Client: The target is a bacterial HicB family antitoxin from a type II toxin-antitoxin system.

Its sequence: MSSLHLTADLGFKNEKYHVGLSLVEFEEDNVTIIYSPALDLSGYGYTQSEAKQSFWEALHEFFRYTNNKKTLDKVLKELGWDIKGSKKKPKFNPPKDSDLVSINPLYNEIVNNKSYKVSREDVEFAY

My starting minibinder, 65 residues long: DVETAEFFAKRLAKYPKPESLGGRILAHSAVRFLSKDELQIVLDILKENGLSDEYIEAVIEAYNQ

Computed backbone of the complex, before any changes:
């Protein structure tokens, strides 16, 4: 499994965080879709490179938006993340992949109905 | 946030198969974290871009999941 460094830098120079997440890739009618079950974020393209770029742009916009709205922790908790530690130095623990397959209906449909690939990615974000 | 709503609305407007699993994933992932006011901005943009009432209803359904 190769790990890509995905960064959503939005001008916050302090407090960078790293999480390892699974990305799921499949094709449908010549469209490549990349989906993060832990973040419930997706991208698409007509090549793998385009789909990855699309996903990165969604990732960047998601973190920009949720940091600006101060909703990132709420959204992640709703997605099943466990957030520990102090407010100044939180620890972001994503749900286990095995838990996501059973609680995320869209992920479950992918694994049951599509020919898919899974990769592990290091996602870096500011908080 | 008008910028975020416009970003995701444009992505949805270009996807060709709203009824497919891919279309449902993209719709759900695009809107679930938005406010209701931002969702309305997305829906208005989809209408302006000629998306069908059926597709717009599917986006609303995805948001309410």
């Amino acid at each position: 499994m190769s790990s890509l460094h995905l960064t959503a830098d939005l001008g916050f120079k302090n407090e960078k965080y790293h999480v390892g997440l699974s990305l799921v890739e499949f094709e449908e009618d010549n469209v490549t879709i990349i989906y993060s079950p832990a973040l419930d974020l997706s991208g698409y393209g007509y090549t793998q490179s385009e789909a990855k770029q699309s996903f990165w742009e969604a990732l960047h916009e998601f973190f920009r938006y949720t940091n600006n709205k101060k909703t990132l922790d709420k959204v992640l908790k709703e997605l099943g993340w466990d957030i520990k530690g102090s407010k100044k130095k939180p620890k972001f623990n994503p749900p286990k992949d095995s838990d996501l397959v059973s609680i995320n209906p869209l992920y479950n449909e992918i694994v049951n109905n599509k020919s898919y690939k899974v990769s592990r990615e290091d996602v870096e974000f500011a908080y | 946030d008008v910028e975020t709503a416009e970003f995701f609305a444009k992505r949805l407007a270009k996807y060709p198969k709203p009824e497919s699993l891919g279309g449902r994933i993209l719709a759900h992932s695009a809107v679930r974290f938005l406010s209701k006011d931002e969702l309305q901005i997305v829906l208005d943009i989809l209408k302006e871009n000629g998306l069908s009432d059926e597709y717009i209803e599917a986006v609303i359904e995805a948001y309410n999941q």

Where does the binder sit?

Consultant: Across target strands carrying F26, I33 and Y44 and helices carrying F62, Y65 and L106, with acidic residues such as E28, D40 and E61 among them. All structures and binding effects here are computed, not measured.

Client: Binder G22 makes a backbone hydrogen bond to target E28, and binder S35 grazes target Y65. Does the G22A/S35E variant bind more tightly than the start?

Consultant: Yes, it is predicted to bind more tightly, and becomes the working design. A22 keeps the bond and nestles against target F26, E28 and I33. E35 meets target K69 and makes a backbone hydrogen bond to Y65. The added methyl plausibly fills a small hollow and steadies the helix, but either mutation could be responsible.

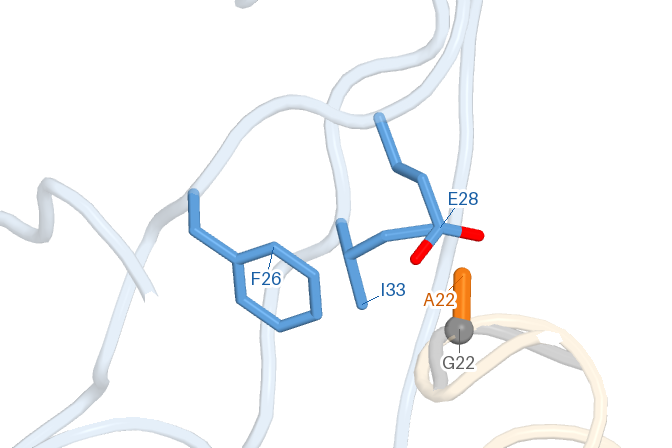
G22A beside target F26, E28 and I33, with the old residue gray, the new one orange and target residues blue. Only one of the repeated predictions is pictured each time, with dashes for its possible hydrogen bonds; some don't hold up in repeat predictions, and the text doesn't count them.

Client: Binder G23 brushes target E28, R24 forms a salt bridge with target E109, and F33 rests on target F62, Y65 and V75. What is your verdict on G23D/R24P/F33Y: help, hindrance or neither?

Consultant: A large predicted hindrance. D23 finds no stable partner, P24 loses the bridge, and Y33 hydrogen-bonds to the backbone of target L39. Proline may distort the second helix, and the hydroxyl may suit a greasy patch poorly, but the effects cannot be separated.

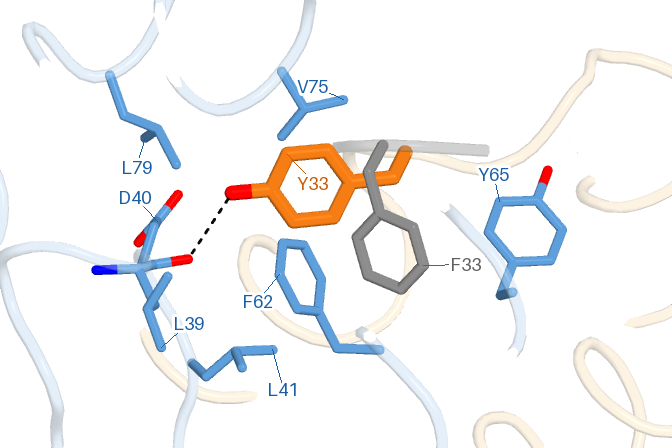
F33Y among target L39, F62, Y65, V75 and L79.

Client: Binder H28 hydrogen-bonds to target D40 and leans on L106. Would H28K be a gain or a loss?

Consultant: A predicted gain, so it joins the working design. K28 keeps the L106 contact without the hydrogen bond, and binder F33 picks up target L41. A positive charge probably suits the neighborhood of acidic D40, although this model shows no salt bridge between them.

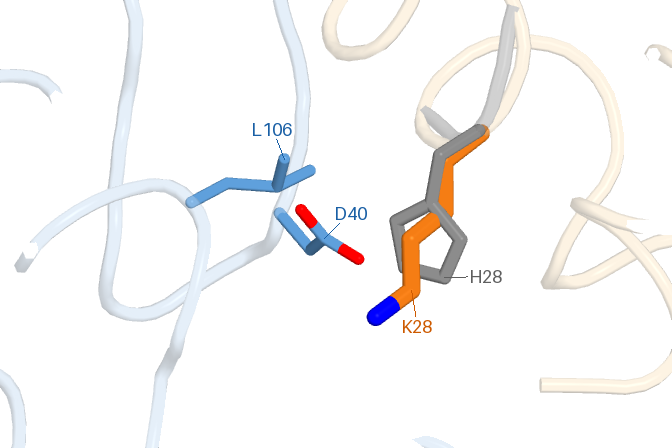
H28K with target D40 and L106.

Client: Binder E3 pairs with target R64, L26 touches target Y44, and E38 bonds with target Y65 and K69. Does E3Q/L26V/E38D leave binding unchanged?

Consultant: No, predicted binding goes up, and all three are carried forward. Q3 hydrogen-bonds to target E61 and lies against R64, while V26 and D38 keep the old partners. Binder R11 gains a salt bridge to target E57 and packing against S54 and A58. Removing a negative charge near E61 may help, though that mutation is not tested alone.

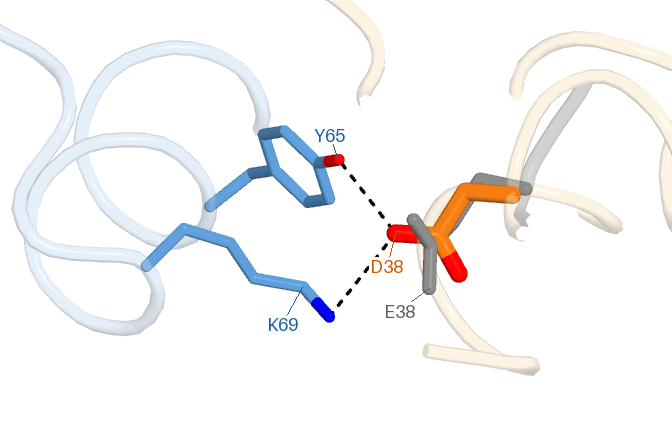
E38D with target Y65 and K69.

Client: Binder D1 pairs with target R64 and touches Y65, Q3 bonds to target E61, and R32 bridges to target D40 and E78. What is the impact of D1W/Q3N/R32F?

Consultant: Computed binding strength decreases. W1 spreads over target R64, Y65, N68 and K69, N3 loses the E61 bond, and F32 lies against target D40, L41, V75 and L79. The added packing apparently fails to repay the lost polar interactions.

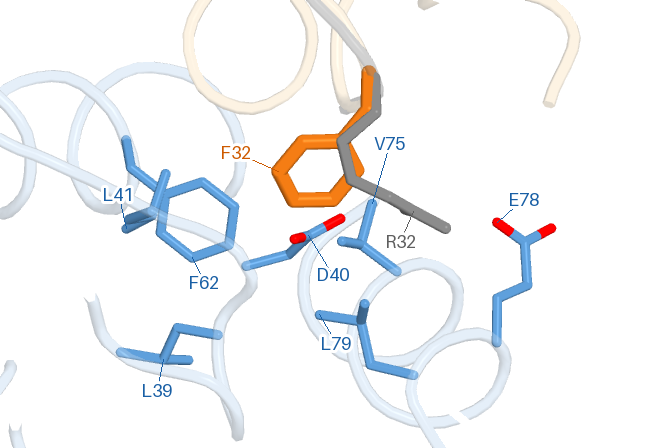
R32F among target D40, L41, V75, E78 and L79.

Client: Binder A22 sits against target F26, E28 and I33, and F33 against target L41, F62, Y65 and V75. Does A22E/F33M bind more tightly than the working design?

Consultant: No; modelled binding is weaker. E22 gains a salt bridge to target K114 but comes close to acidic E28 and D29. M33 retains only F62 and Y65. Charge repulsion and thinner packing could both contribute.

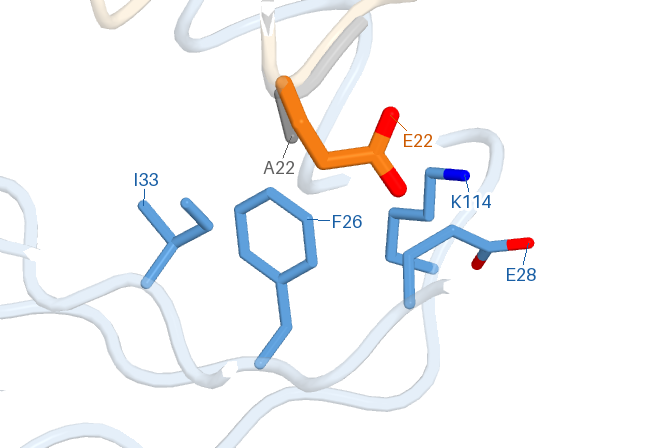
A22E with target F26, E28, I33 and K114.

Client: Y15I/A22L/F33I changes those same positions plus binder Y15, which lies on target V31 and Y44. Help, hindrance or neither?

Consultant: A major hindrance, by prediction. I15 hardly reaches Y44, L22 shifts from target F26 toward V31 and Y44, and I33 trades target L41 and V75 for T66. Isoleucine probably cannot cover the surfaces that the aromatic rings do.

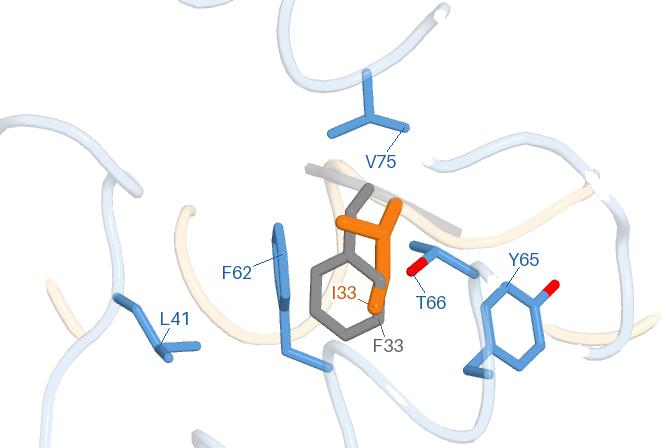
F33I among target L41, F62, Y65, T66 and V75.

Client: Binder Q3 contacts target E61 and R64, while S29 fits against target L41 and hydrogen-bonds to S42. Would Q3W/S29Q be a gain or a loss?

Consultant: A large predicted loss. W3 still bonds to E61, but Q29 touches L41 and S42 without the hydrogen bond, and binder R11 loses its bridge to target E57. Glutamine may be too long for this spot, though tryptophan could share the blame.

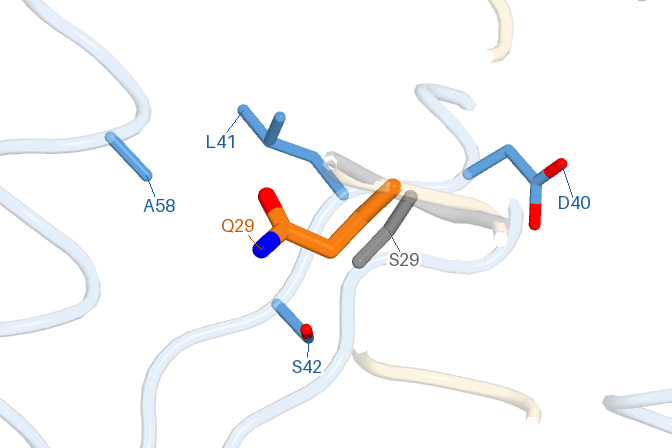
S29Q with target D40, L41, S42 and A58.

Client: Binder R24 has that salt bridge to target E109. Does R24K leave binding unchanged?

Consultant: Yes, essentially unchanged in the prediction, so R24 stays. K24 gives up the bridge and settles on target L106, as does binder L21. Either the bridge is worth little or the new packing offsets it.

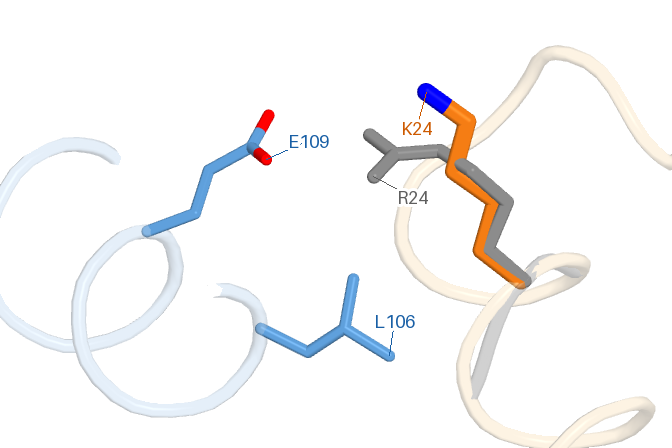
R24K with target L106 and E109.

Client: Binder V26 touches target Y44. How does V26I affect binding strength?

Consultant: Expected binding is about the same, and V26 stays. I26 also rests on Y44, so the extra carbon seems to add little.

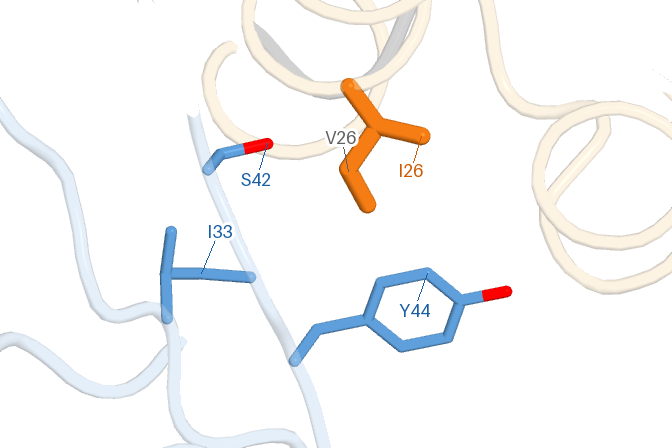
V26I with target I33, S42 and Y44.

Client: Binder Y15 covers target V31 and Y44, L21 meets target E109, I110 and K114, and A22 meets target F26, E28 and I33. Does Y15L/L21H/A22H bind more tightly?

Consultant: No; predicted binding is weaker. L15 keeps only Y44, H21 leaves I110 for target F26 and E28, and H22 leaves F26 while reaching target D29 and V31. Binder S20 loses its hydrogen bond to E28, and K28 loses the salt bridge to target D40 that it makes in the working design. The histidines may unseat this end of the helix.

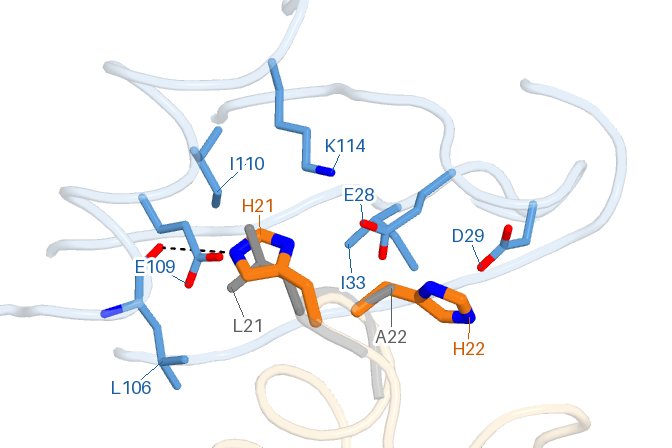
L21H and A22H among target E28, D29, I33, E109, I110 and K114.

Client: Binder K14 only skims target Y44. Your verdict on K14L?

Consultant: Neither help nor hindrance, as modelled, so it is not kept. L14 also just skims Y44, probably lying too far out to matter.

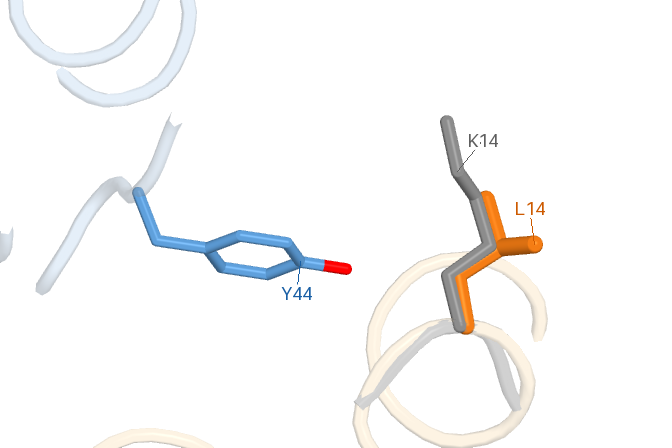
K14L beside target Y44.

Client: Returning to binder R24 and its partner, target E109, would R24Q be a gain or a loss?

Consultant: Neither one, by prediction. Q24 loses the bridge and only brushes target L106, which binder L21 again picks up. Together with the lysine variant, this suggests that the positive charge is dispensable.

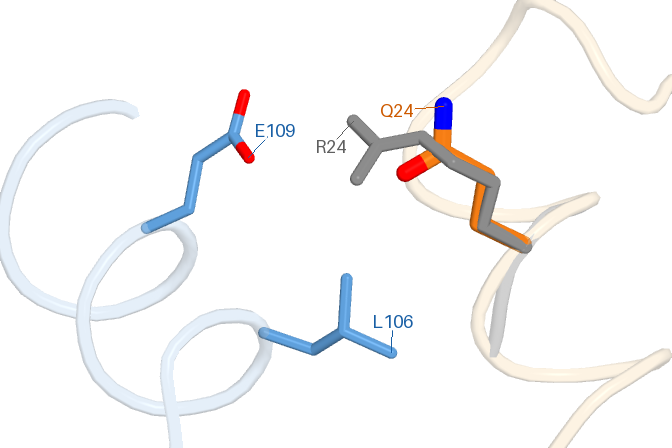
R24Q with target L106 and E109.

Client: Binder D1 pairs with target R64, and S29 bonds to target S42. Does D1S/S29M leave binding unchanged?

Consultant: No, computed binding goes down sharply. S1 makes only glancing contact, and M29 touches target L41 and S42 without the hydrogen bond. Binder R11 also loses its bond to the S42 backbone. Crowding at position 29 would fit both this and the glutamine result, but the lost salt bridge may matter too.

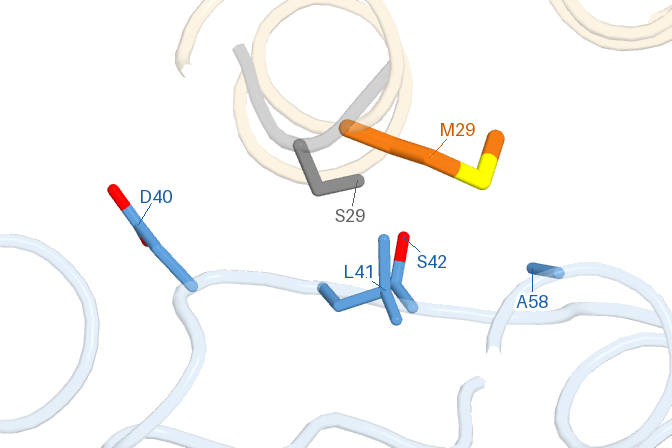
S29M with target D40, L41, S42 and A58.

Client: Binder D1 holds target R64, F33 covers the patch around target F62, and E35 bridges to target K74. What is the impact of D1I/F33N/E35Q?

Consultant: Predicted binding strength decreases greatly. I1 scarcely touches the target, N33 keeps only target F62 and V75, and Q35 retains its backbone bond to target Y65 and meets K69, but loses K74. A small polar residue on a hydrophobic patch and the missing salt bridges are all plausible costs.

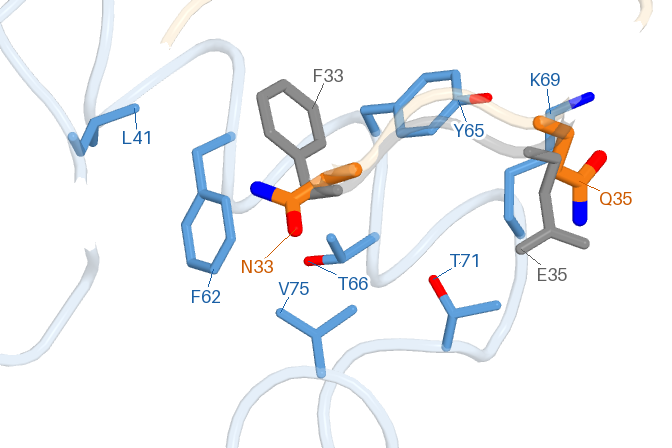
F33N and E35Q among target L41, F62, Y65, K69 and V75.

Client: Binder Q3 hydrogen-bonds to target E61 and lies against R64. Does Q3T bind more tightly than the working design?

Consultant: No, predicted binding is essentially unchanged. T3 barely reaches either residue, which suggests that the glutamine's hydrogen bond is not essential.

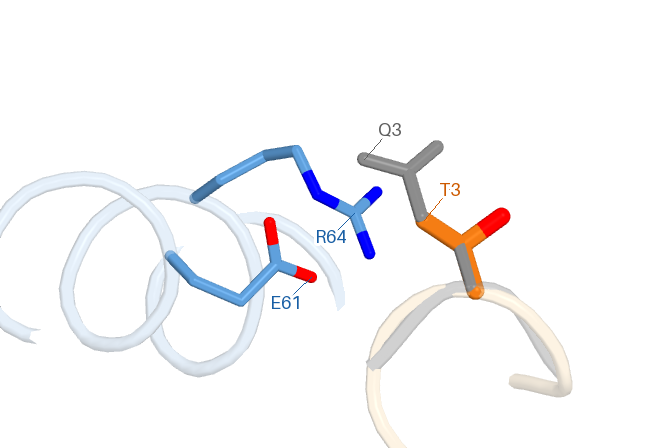
Q3T with target E61 and R64.

Client: Which design comes out best overall?

Consultant: The one carrying E3Q/G22A/L26V/H28K/S35E/E38D. It is predicted to bind far better than the start, with a confidently modelled interface.

Its sequence: DVQTAEFFAKRLAKYPKPESLAGRIVAKSAVRFLEKDDLQIVLDILKENGLSDEYIEAVIEAYNQ

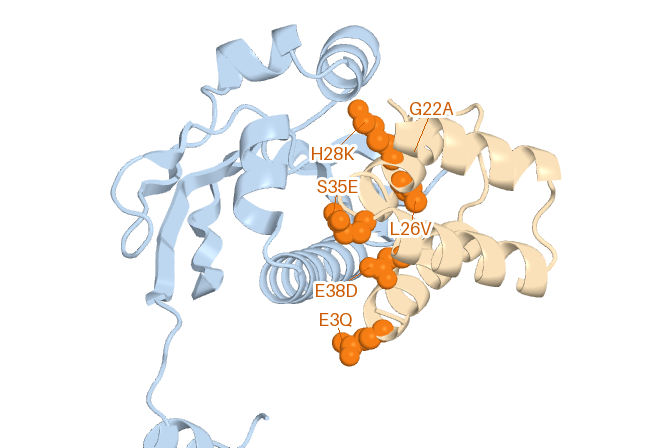
The final complex, with the target pale blue, the binder pale orange and side chains that differ from the start as orange spheres.

Client: So what does this target want from a binder?

Consultant: The predictions favor phenylalanine at binder position 33, on target L41, F62, Y65 and V75, and tyrosine at 15, over target V31 and Y44. They favor small residues where the second helix comes close: alanine at 22 and hydrogen-bonding serine at 29. They also favor matched charges, with binder K28 and R32 near target D40, and binder D1, E35 and D38 facing target R64, K74 and K69 respectively. Binder T4, F7, F8, R11 and I25 carry much of the modelled interface too, though no variant tests them.

Binder positions 3, 14, 24 and 26 tolerate the single mutations tried. The predictions argue against bulk at 22 or 29, replacing F33 or Y15, proline in the second helix, and giving up the charges of D1 or R32. Only H28K shows a predicted gain on its own; the other preferences are inferred from mutations made together.